# Nanobody substitutions against a SAM-dependent methyltransferase

The target is a SAM-dependent methyltransferase from Bacilli, possibly a single domain of the full protein. The site is a stretch of β-sheet with neighbouring loops and a helix, and the binder is a 121-residue nanobody.

Target sequence: EEGEVIALIKPQFEAGREAVGKNGIVRDAQTHQKILEDILSFAAQGGYDVLEVSYSPITGGEGNIEFLAHLRKVPESGTINSAINMAEVVSNAHEQFDHK

Starting nanobody: QVQLVESGGGLVQAGGSLRLSCAASGYTGIIRWMGWFRQAPGKEREGVAAMVDIGRAILYADSVKGRFTISRDKGKNTVYLQMDSLKPEDTATYYCAAHVRISGKKYYAQWGQGTQVTVSS

In silico complex, binder last:
Amino acid sequence: EEGEVIALIKPQFEAGREAVGKNGIVRDAQTHQKILEDILSFAAQGGYDVLEVSYSPITGGEGNIEFLAHLRKVPESGTINSAINMAEVVSNAHEQFDHK
Amino acid sequence: QVQLVESGGGLVQAGGSLRLSCAASGYTGIIRWMGWFRQAPGKEREGVAAMVDIGRAILYADSVKGRFTISRDKGKNTVYLQMDSLKPEDTATYYCAAHVRISGKKYYAQWGQGTQVTVSS
Repeated sequence: EEGEVIALIKPQFEAGREAVGKNGIVRDAQTHQKILEDILSFAAQGGYDVLEVSYSPITGGEGNIEFLAHLRKVPESGTINSAINMAEVVSNAHEQFDHK
Repeated sequence: QVQLVESGGGLVQAGGSLRLSCAASGYTGIIRWMGWFRQAPGKEREGVAAMVDIGRAILYADSVKGRFTISRDKGKNTVYLQMDSLKPEDTATYYCAAHVRISGKKYYAQWGQGTQVTVSS
């Protein structure tokens, strides 16, 4: 990539043990949103612009909802695209996977 | 008014190959992802392969990596799933789906009717 990368965000590995449910699955929308916000803020401070965020249509093991972030490497601190609506991304994921 | 029509399903022996097609018509909005899902009798529907507009990423379920390939003919708005080295456990109804947004509306999933794939031992 030309300094751009797609990062796969796996909430079950980011949430700390207290937020992970009985079966190792993170299902809470507020937890998903907090994890997204924390990870993306960390990426921006680490030298990436956060261009776009989406949920993954493919779940991880045990049915865990996962997310994708489009990042671009920058020389110093990056920024999070203000057009990204984290709550909408999380809501869309839960609508996709919580409806059967 | 997005309509998705699958084709290419059928009966095949283990180790064989099939190519599924999904033709999209009536598109008037934004597609965030387009891909394939499958559902075997008595099981929950699972995602198989998807093309995501973010970074033009391609994703596969672990169970099909190395055997299935998703591709797109952008001139015809057609998405393909090439399925090689088929196994009996790949037997399922395969659905094409797209996550779309019409201006000012919430994203929603549009589904095709499904095409049956049966892999005999």

All structures and outcomes here are predictions, with no binding measurements behind them. Numbering runs sequentially along each chain, not by an antibody scheme. Every substitution is in the nanobody, and each variant is built on and compared with the template, the best design so far.

1. R32F replaces a CDR1 arginine that forms a salt bridge with target Glu52, and Y107P a CDR3 tyrosine that grazes Glu88 and Asn92. Predicted affinity is higher, and this becomes the template. The pose shifts: Phe32 lies against target Ile6, Glu52, Ser54, Leu68 and His70, while Pro107 stays peripheral. Covering this partly nonpolar patch may be worth more than the salt bridge, though neither substitution is tested alone.

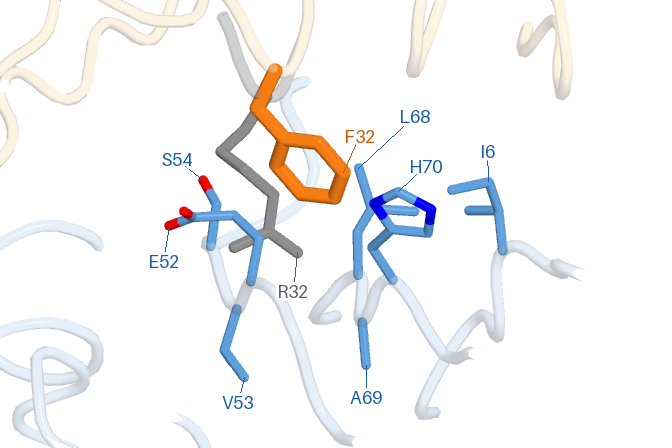
R32F, with the old binder laid onto the new pose, shows the old side chain in gray, the new in orange and target residues including Ile6, Glu52 and Leu68 in blue. In every panel, a dashed line is a polar contact in that particular model; the text goes by what most predictions agree on, which may be fewer bonds.

2. M34V, A57Y, H99K and I102A come together. Ala57 touches target Ile6, His99 hydrogen-bonds to target Glu52 and Ser54, and the others lack steady contacts. Computed binding goes up, and all four are kept. Tyr57 spans target Ile6 and Leu68, Lys99 forms a salt bridge with Glu52, and Ala102 meets Ala83 and makes a backbone hydrogen bond to Glu52. Both nonpolar coverage and polar pairing may contribute.

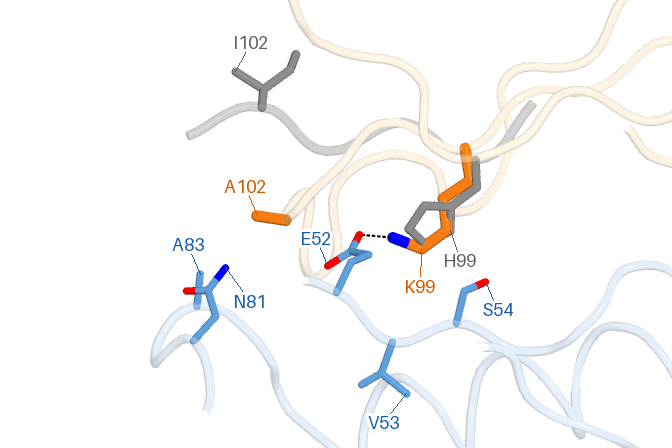
H99K and I102A are shown near target Glu52, Ser54 and Ala83.

3. F32W enlarges the ring on the target's sheet, R56Y replaces an arginine touching target Ile6, and Y108F alters a contact with Asn92. The modelled interaction gets much weaker, so the template stays. Trp32 adds target Val53, but Tyr56 and Phe108 hold no steady contacts. The pose shifts and binder Trp33 loses its hydrogen bond to target Ser54, perhaps because its bulkier neighbour displaces it.

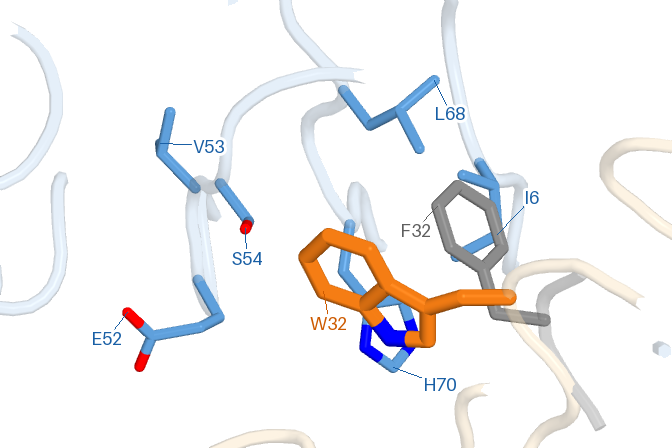
F32W is shown with target Val53, Ser54 and Leu68, the old binder laid onto the new pose.

4. This variant combines D53T, K99D, A102V and G104S. Asp53 touches target Ile6 near the like-charged Glu4, Lys99 and Ala102 both engage target Glu52, and Gly104 has no steady partner. The set is computed to be unfavorable and is dropped. In a shifted pose, Asp99 hydrogen-bonds to target Ser54, while the other new residues make no steady contact. Losing Ala102's contacts and bringing an acid near Glu52 are plausible costs.

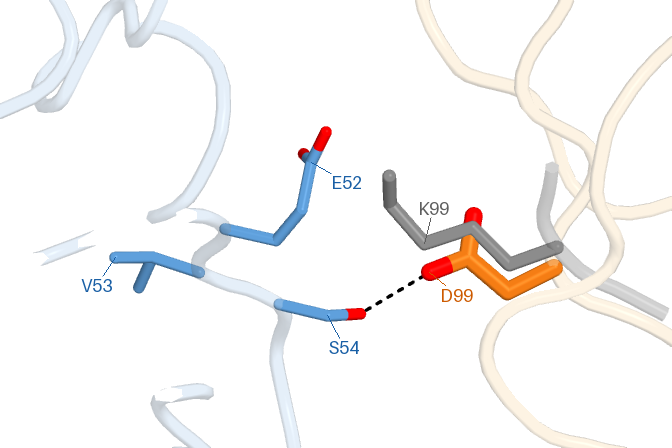
K99D is shown beside target Glu52, Val53 and Ser54.

5. I30G and I54S replace isoleucines without steady target contacts, while Y108G removes a ring resting on target Asn92. The modelled interaction gets stronger, making this the template. Gly108 only brushes Asn92, binder Trp33 regains a hydrogen bond to the backbone of target Tyr55, and Lys99 loses its salt bridge. These contacts do not clearly explain the gain.

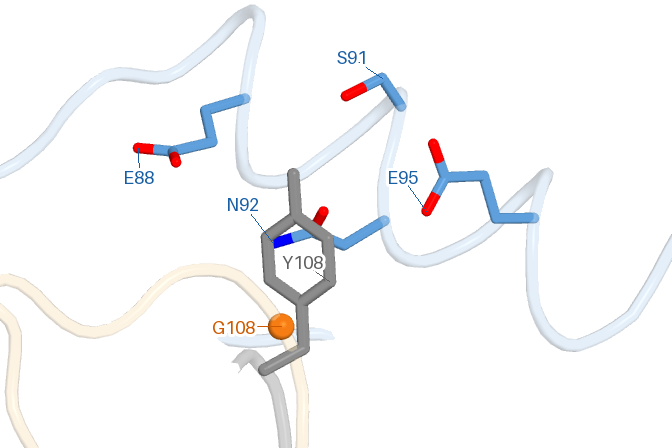
Y108G is shown near target Glu88, Asn92 and Glu95.

6. R56Y and Y57M alter CDR2, where Arg56 now pairs with target Glu4 and touches Ile6, and Tyr57 covers target Ile6, Leu8 and Leu68. Predicted affinity is much lower, and neither is kept. Tyr56 meets target Val5 and Ile6, while Met57 reaches only Ile6. The lost salt bridge and reduced hydrophobic coverage probably both matter.

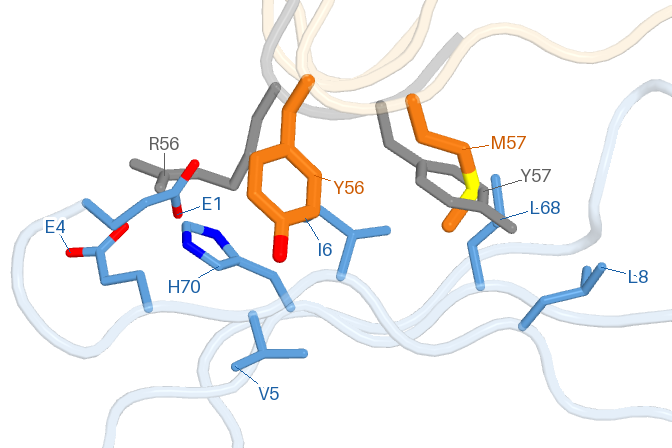
R56Y and Y57M are shown with target Glu4, Ile6, Leu8 and Leu68.

7. V52I, Y57W and L59F enlarge residues surrounding target Leu68; Val52 also touches target Ile6, and Leu59 touches target Ile58. Computed binding goes down sharply, leaving the template unchanged. Ile52 keeps its partners, but Trp57 leaves target Leu8 and Leu68 for Glu4, Val5 and His70, and Phe59 meets only Ile6. The cluster seems unable to absorb so much bulk.

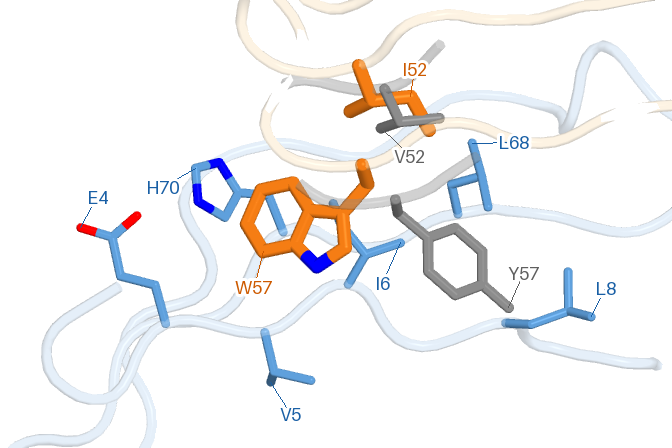
Y57W and V52I are shown with target Ile6, Leu8, Leu68 and His70.

8. V52L and L59F change the aliphatic contacts with target Ile6, Ile58 and Leu68, and G108N adds a side chain near Asn92. The combination is computed to be strongly unfavorable and is discarded. No reliable pose emerges, so crowding around Leu68 is only a guess.

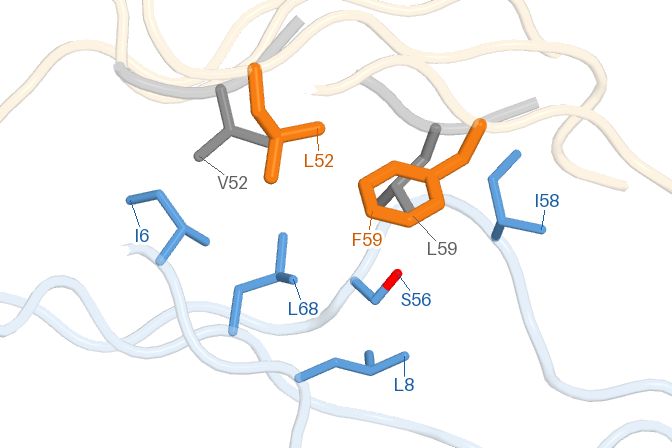
V52L and L59F are shown near target Ile6, Ile58 and Leu68.

9. Y57E replaces the ring over target Ile6, Leu8 and Leu68, while R101K replaces an arginine that lies against target Glu52 and hydrogen-bonds to His70. The template stays, as predicted affinity is far lower. Glu57 retains only Ile6, and Lys101 loses the His70 bond. A carboxylate likely suits the hydrophobic patch poorly, though the lysine may share the blame.

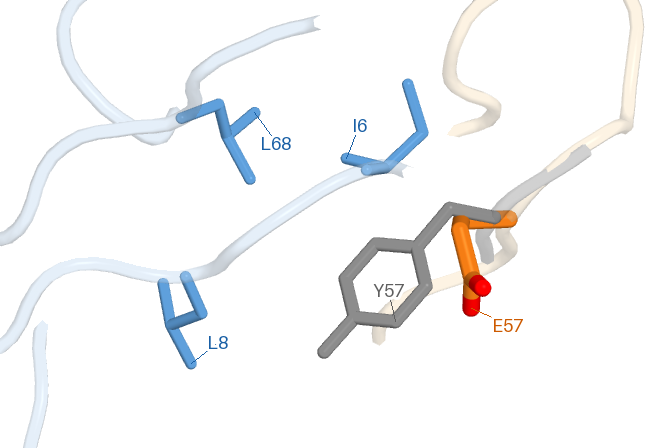
Y57E is shown with target Ile6, Leu8 and Leu68.

10. W33E, A50V, V52L and G108N are combined. Trp33 hydrogen-bonds to target Ser54 and the Tyr55 backbone and, like Ala50, rests on target Pro57. Val52 touches target Ile6 and Leu68, and Gly108 skims Asn92. Computed binding goes down steeply, and the set is dropped. There is no trustworthy pose to inspect, but glutamate probably cannot replace the indole's broad surface.

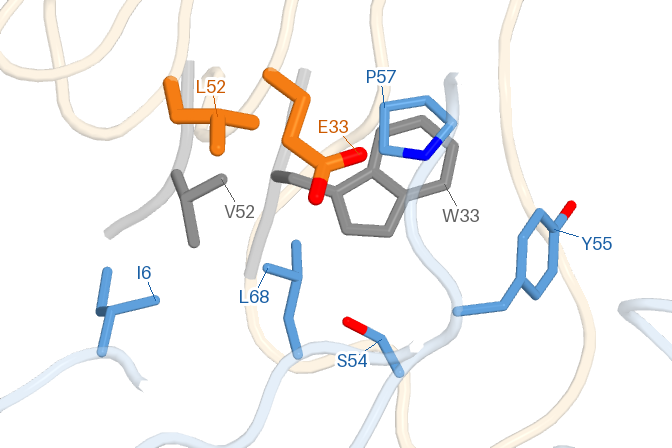
W33E and V52L are shown with target Ser54, Tyr55, Pro57 and Leu68.

11. F32Y adds a hydroxyl to the ring on the sheet, R56G removes the partner of target Glu4, and G108R and A109R replace small residues grazing target Asn92 and Tyr55. The modelled interaction gets far weaker, and nothing is carried forward. Without a dependable pose, the effects of the hydroxyl, the missing salt bridge and the bulky new charges remain unresolved.

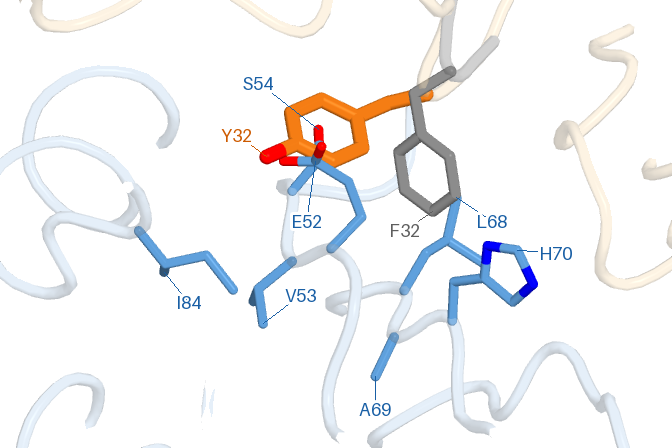
F32Y is shown with target Glu52, Leu68 and His70, the variant laid onto the earlier design's pose.

12. F32M and L59R change two residues touching target Leu68, and K99R changes one in marginal contact with target Ser54. Predicted affinity is much lower, so the template holds. The binder cannot be placed with confidence; losing a flat ring and putting charge beside target Ile58 and Leu68 are possible causes.

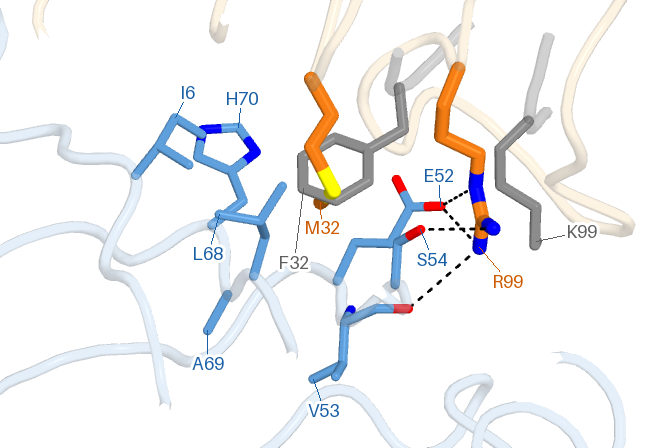
F32M and K99R are shown near target Glu52, Ser54 and Leu68.

13. L59Y replaces the leucine on target Ile58 and Leu68, and S103T a serine that scarcely reaches Ala83. This pair is computed to be highly unfavorable and is set aside. Tyr59 keeps only Leu68, and binder Arg56 loses target Glu4 and Ile6. The larger ring may disturb how CDR2 sits.

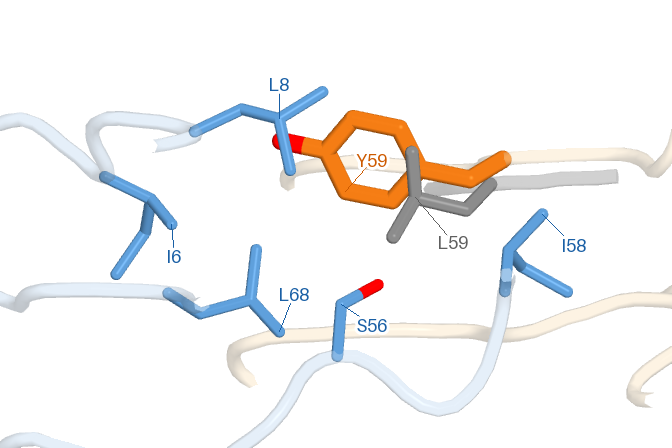
L59Y is shown with target Ile6, Ile58 and Leu68.

14. W33L replaces the indole on target Tyr55 and Pro57, while Y57F removes the hydroxyl from the ring over Ile6, Leu8 and Leu68. Computed binding goes down markedly, and both are rejected. Leu33 touches target Pro57 and Leu68 but lacks the indole's hydrogen bonds, and Phe57 misses Leu8. Hydrophobicity alone appears insufficient for this pair.

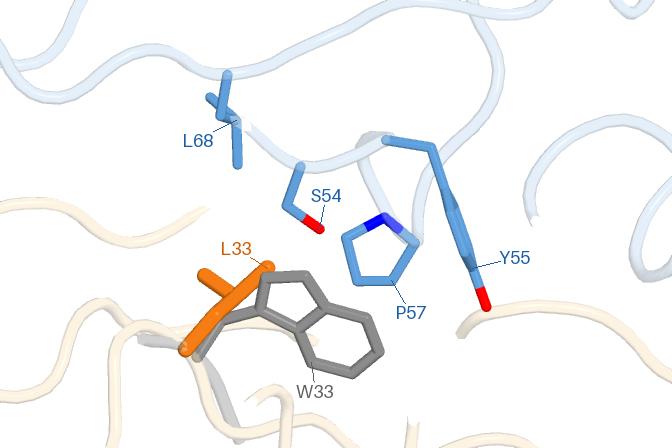
W33L is shown with target Ser54, Tyr55, Pro57 and Leu68.

15. L59T shortens the side chain on target Ile58 and Leu68, and R101Y replaces the arginine at target Glu52 and His70. Predicted affinity is lower, and the template is retained. Tyr101 preserves the Glu52 contact and His70 hydrogen bond, but binder Thr59 and Val52 both lose Leu68. Reduced coverage of that leucine is a plausible cost.

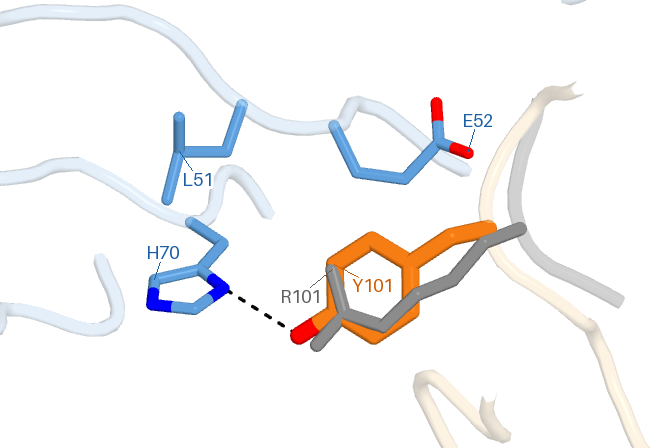
R101Y is shown beside target Leu51, Glu52 and His70.

16. W33L and Y57L replace the aromatics over target Pro57 and the Ile6 patch, while K99Q and G108L change residues lightly touching target Ser54 and Asn92. The modelled interaction gets much weaker, and the variant is dropped. Gln99 hydrogen-bonds to target Ser54 and the Val53 backbone, and Leu108 meets Tyr55 and Pro57. However, Leu33 keeps only Pro57 and Leu57 only Ile6, losses that apparently outweigh the additions.

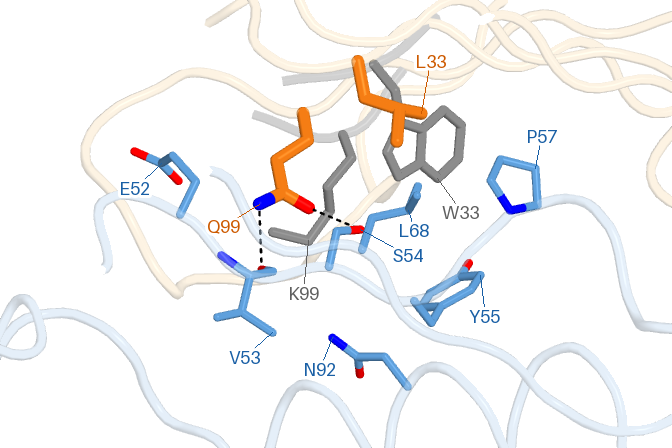
W33L and K99Q are shown with target Val53, Ser54, Tyr55 and Pro57.

The best design is variant 5, carrying I30G, R32F, M34V, I54S, A57Y, H99K, I102A, Y107P and Y108G. Its predicted binding is far better than the starting nanobody's, and its interface is modelled with confidence.

Final nanobody: QVQLVESGGGLVQAGGSLRLSCAASGYTGGIFWVGWFRQAPGKEREGVAAMVDSGRYILYADSVKGRFTISRDKGKNTVYLQMDSLKPEDTATYYCAAKVRASGKKPGAQWGQGTQVTVSS

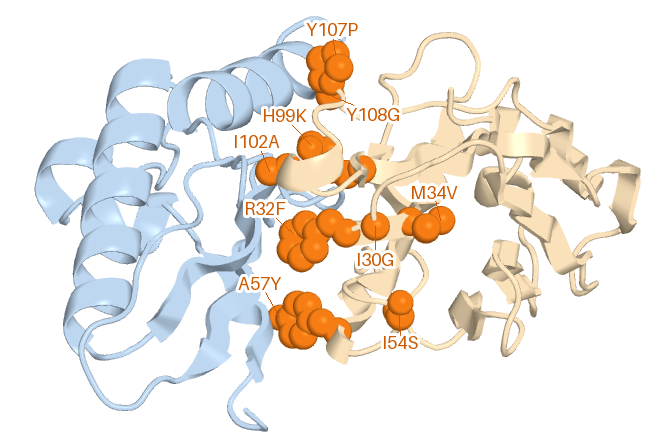
The final complex shows the target in pale blue and the binder in pale orange, with side chains that differ from the start as orange spheres.

The predictions favor a closely fitted nonpolar cover over target Ile6, Leu8, Ile58 and Leu68, supplied by binder Phe32, Val52, Tyr57 and Leu59. Beside it, they favor tryptophan at binder position 33, which combines a broad surface against target Tyr55 and Pro57 with hydrogen bonds. At the rim, the favored design pairs Arg56 with target Glu4, bonds Arg101 to target His70, and fits the small Ala102 against target Ala83 and Ile84 with a backbone hydrogen bond to Glu52.

Because substitutions always come in groups, preferences at single positions are inferences. The predictions argue against extra bulk at binder positions 32, 52, 57 and 59, against charge on the hydrophobic patch, and against trading the central aromatics for aliphatic side chains. They also favor preserving that fit over securing the salt bridge from binder Lys99 to target Glu52, which is absent from the best design and returns in several variants with lower predicted affinity.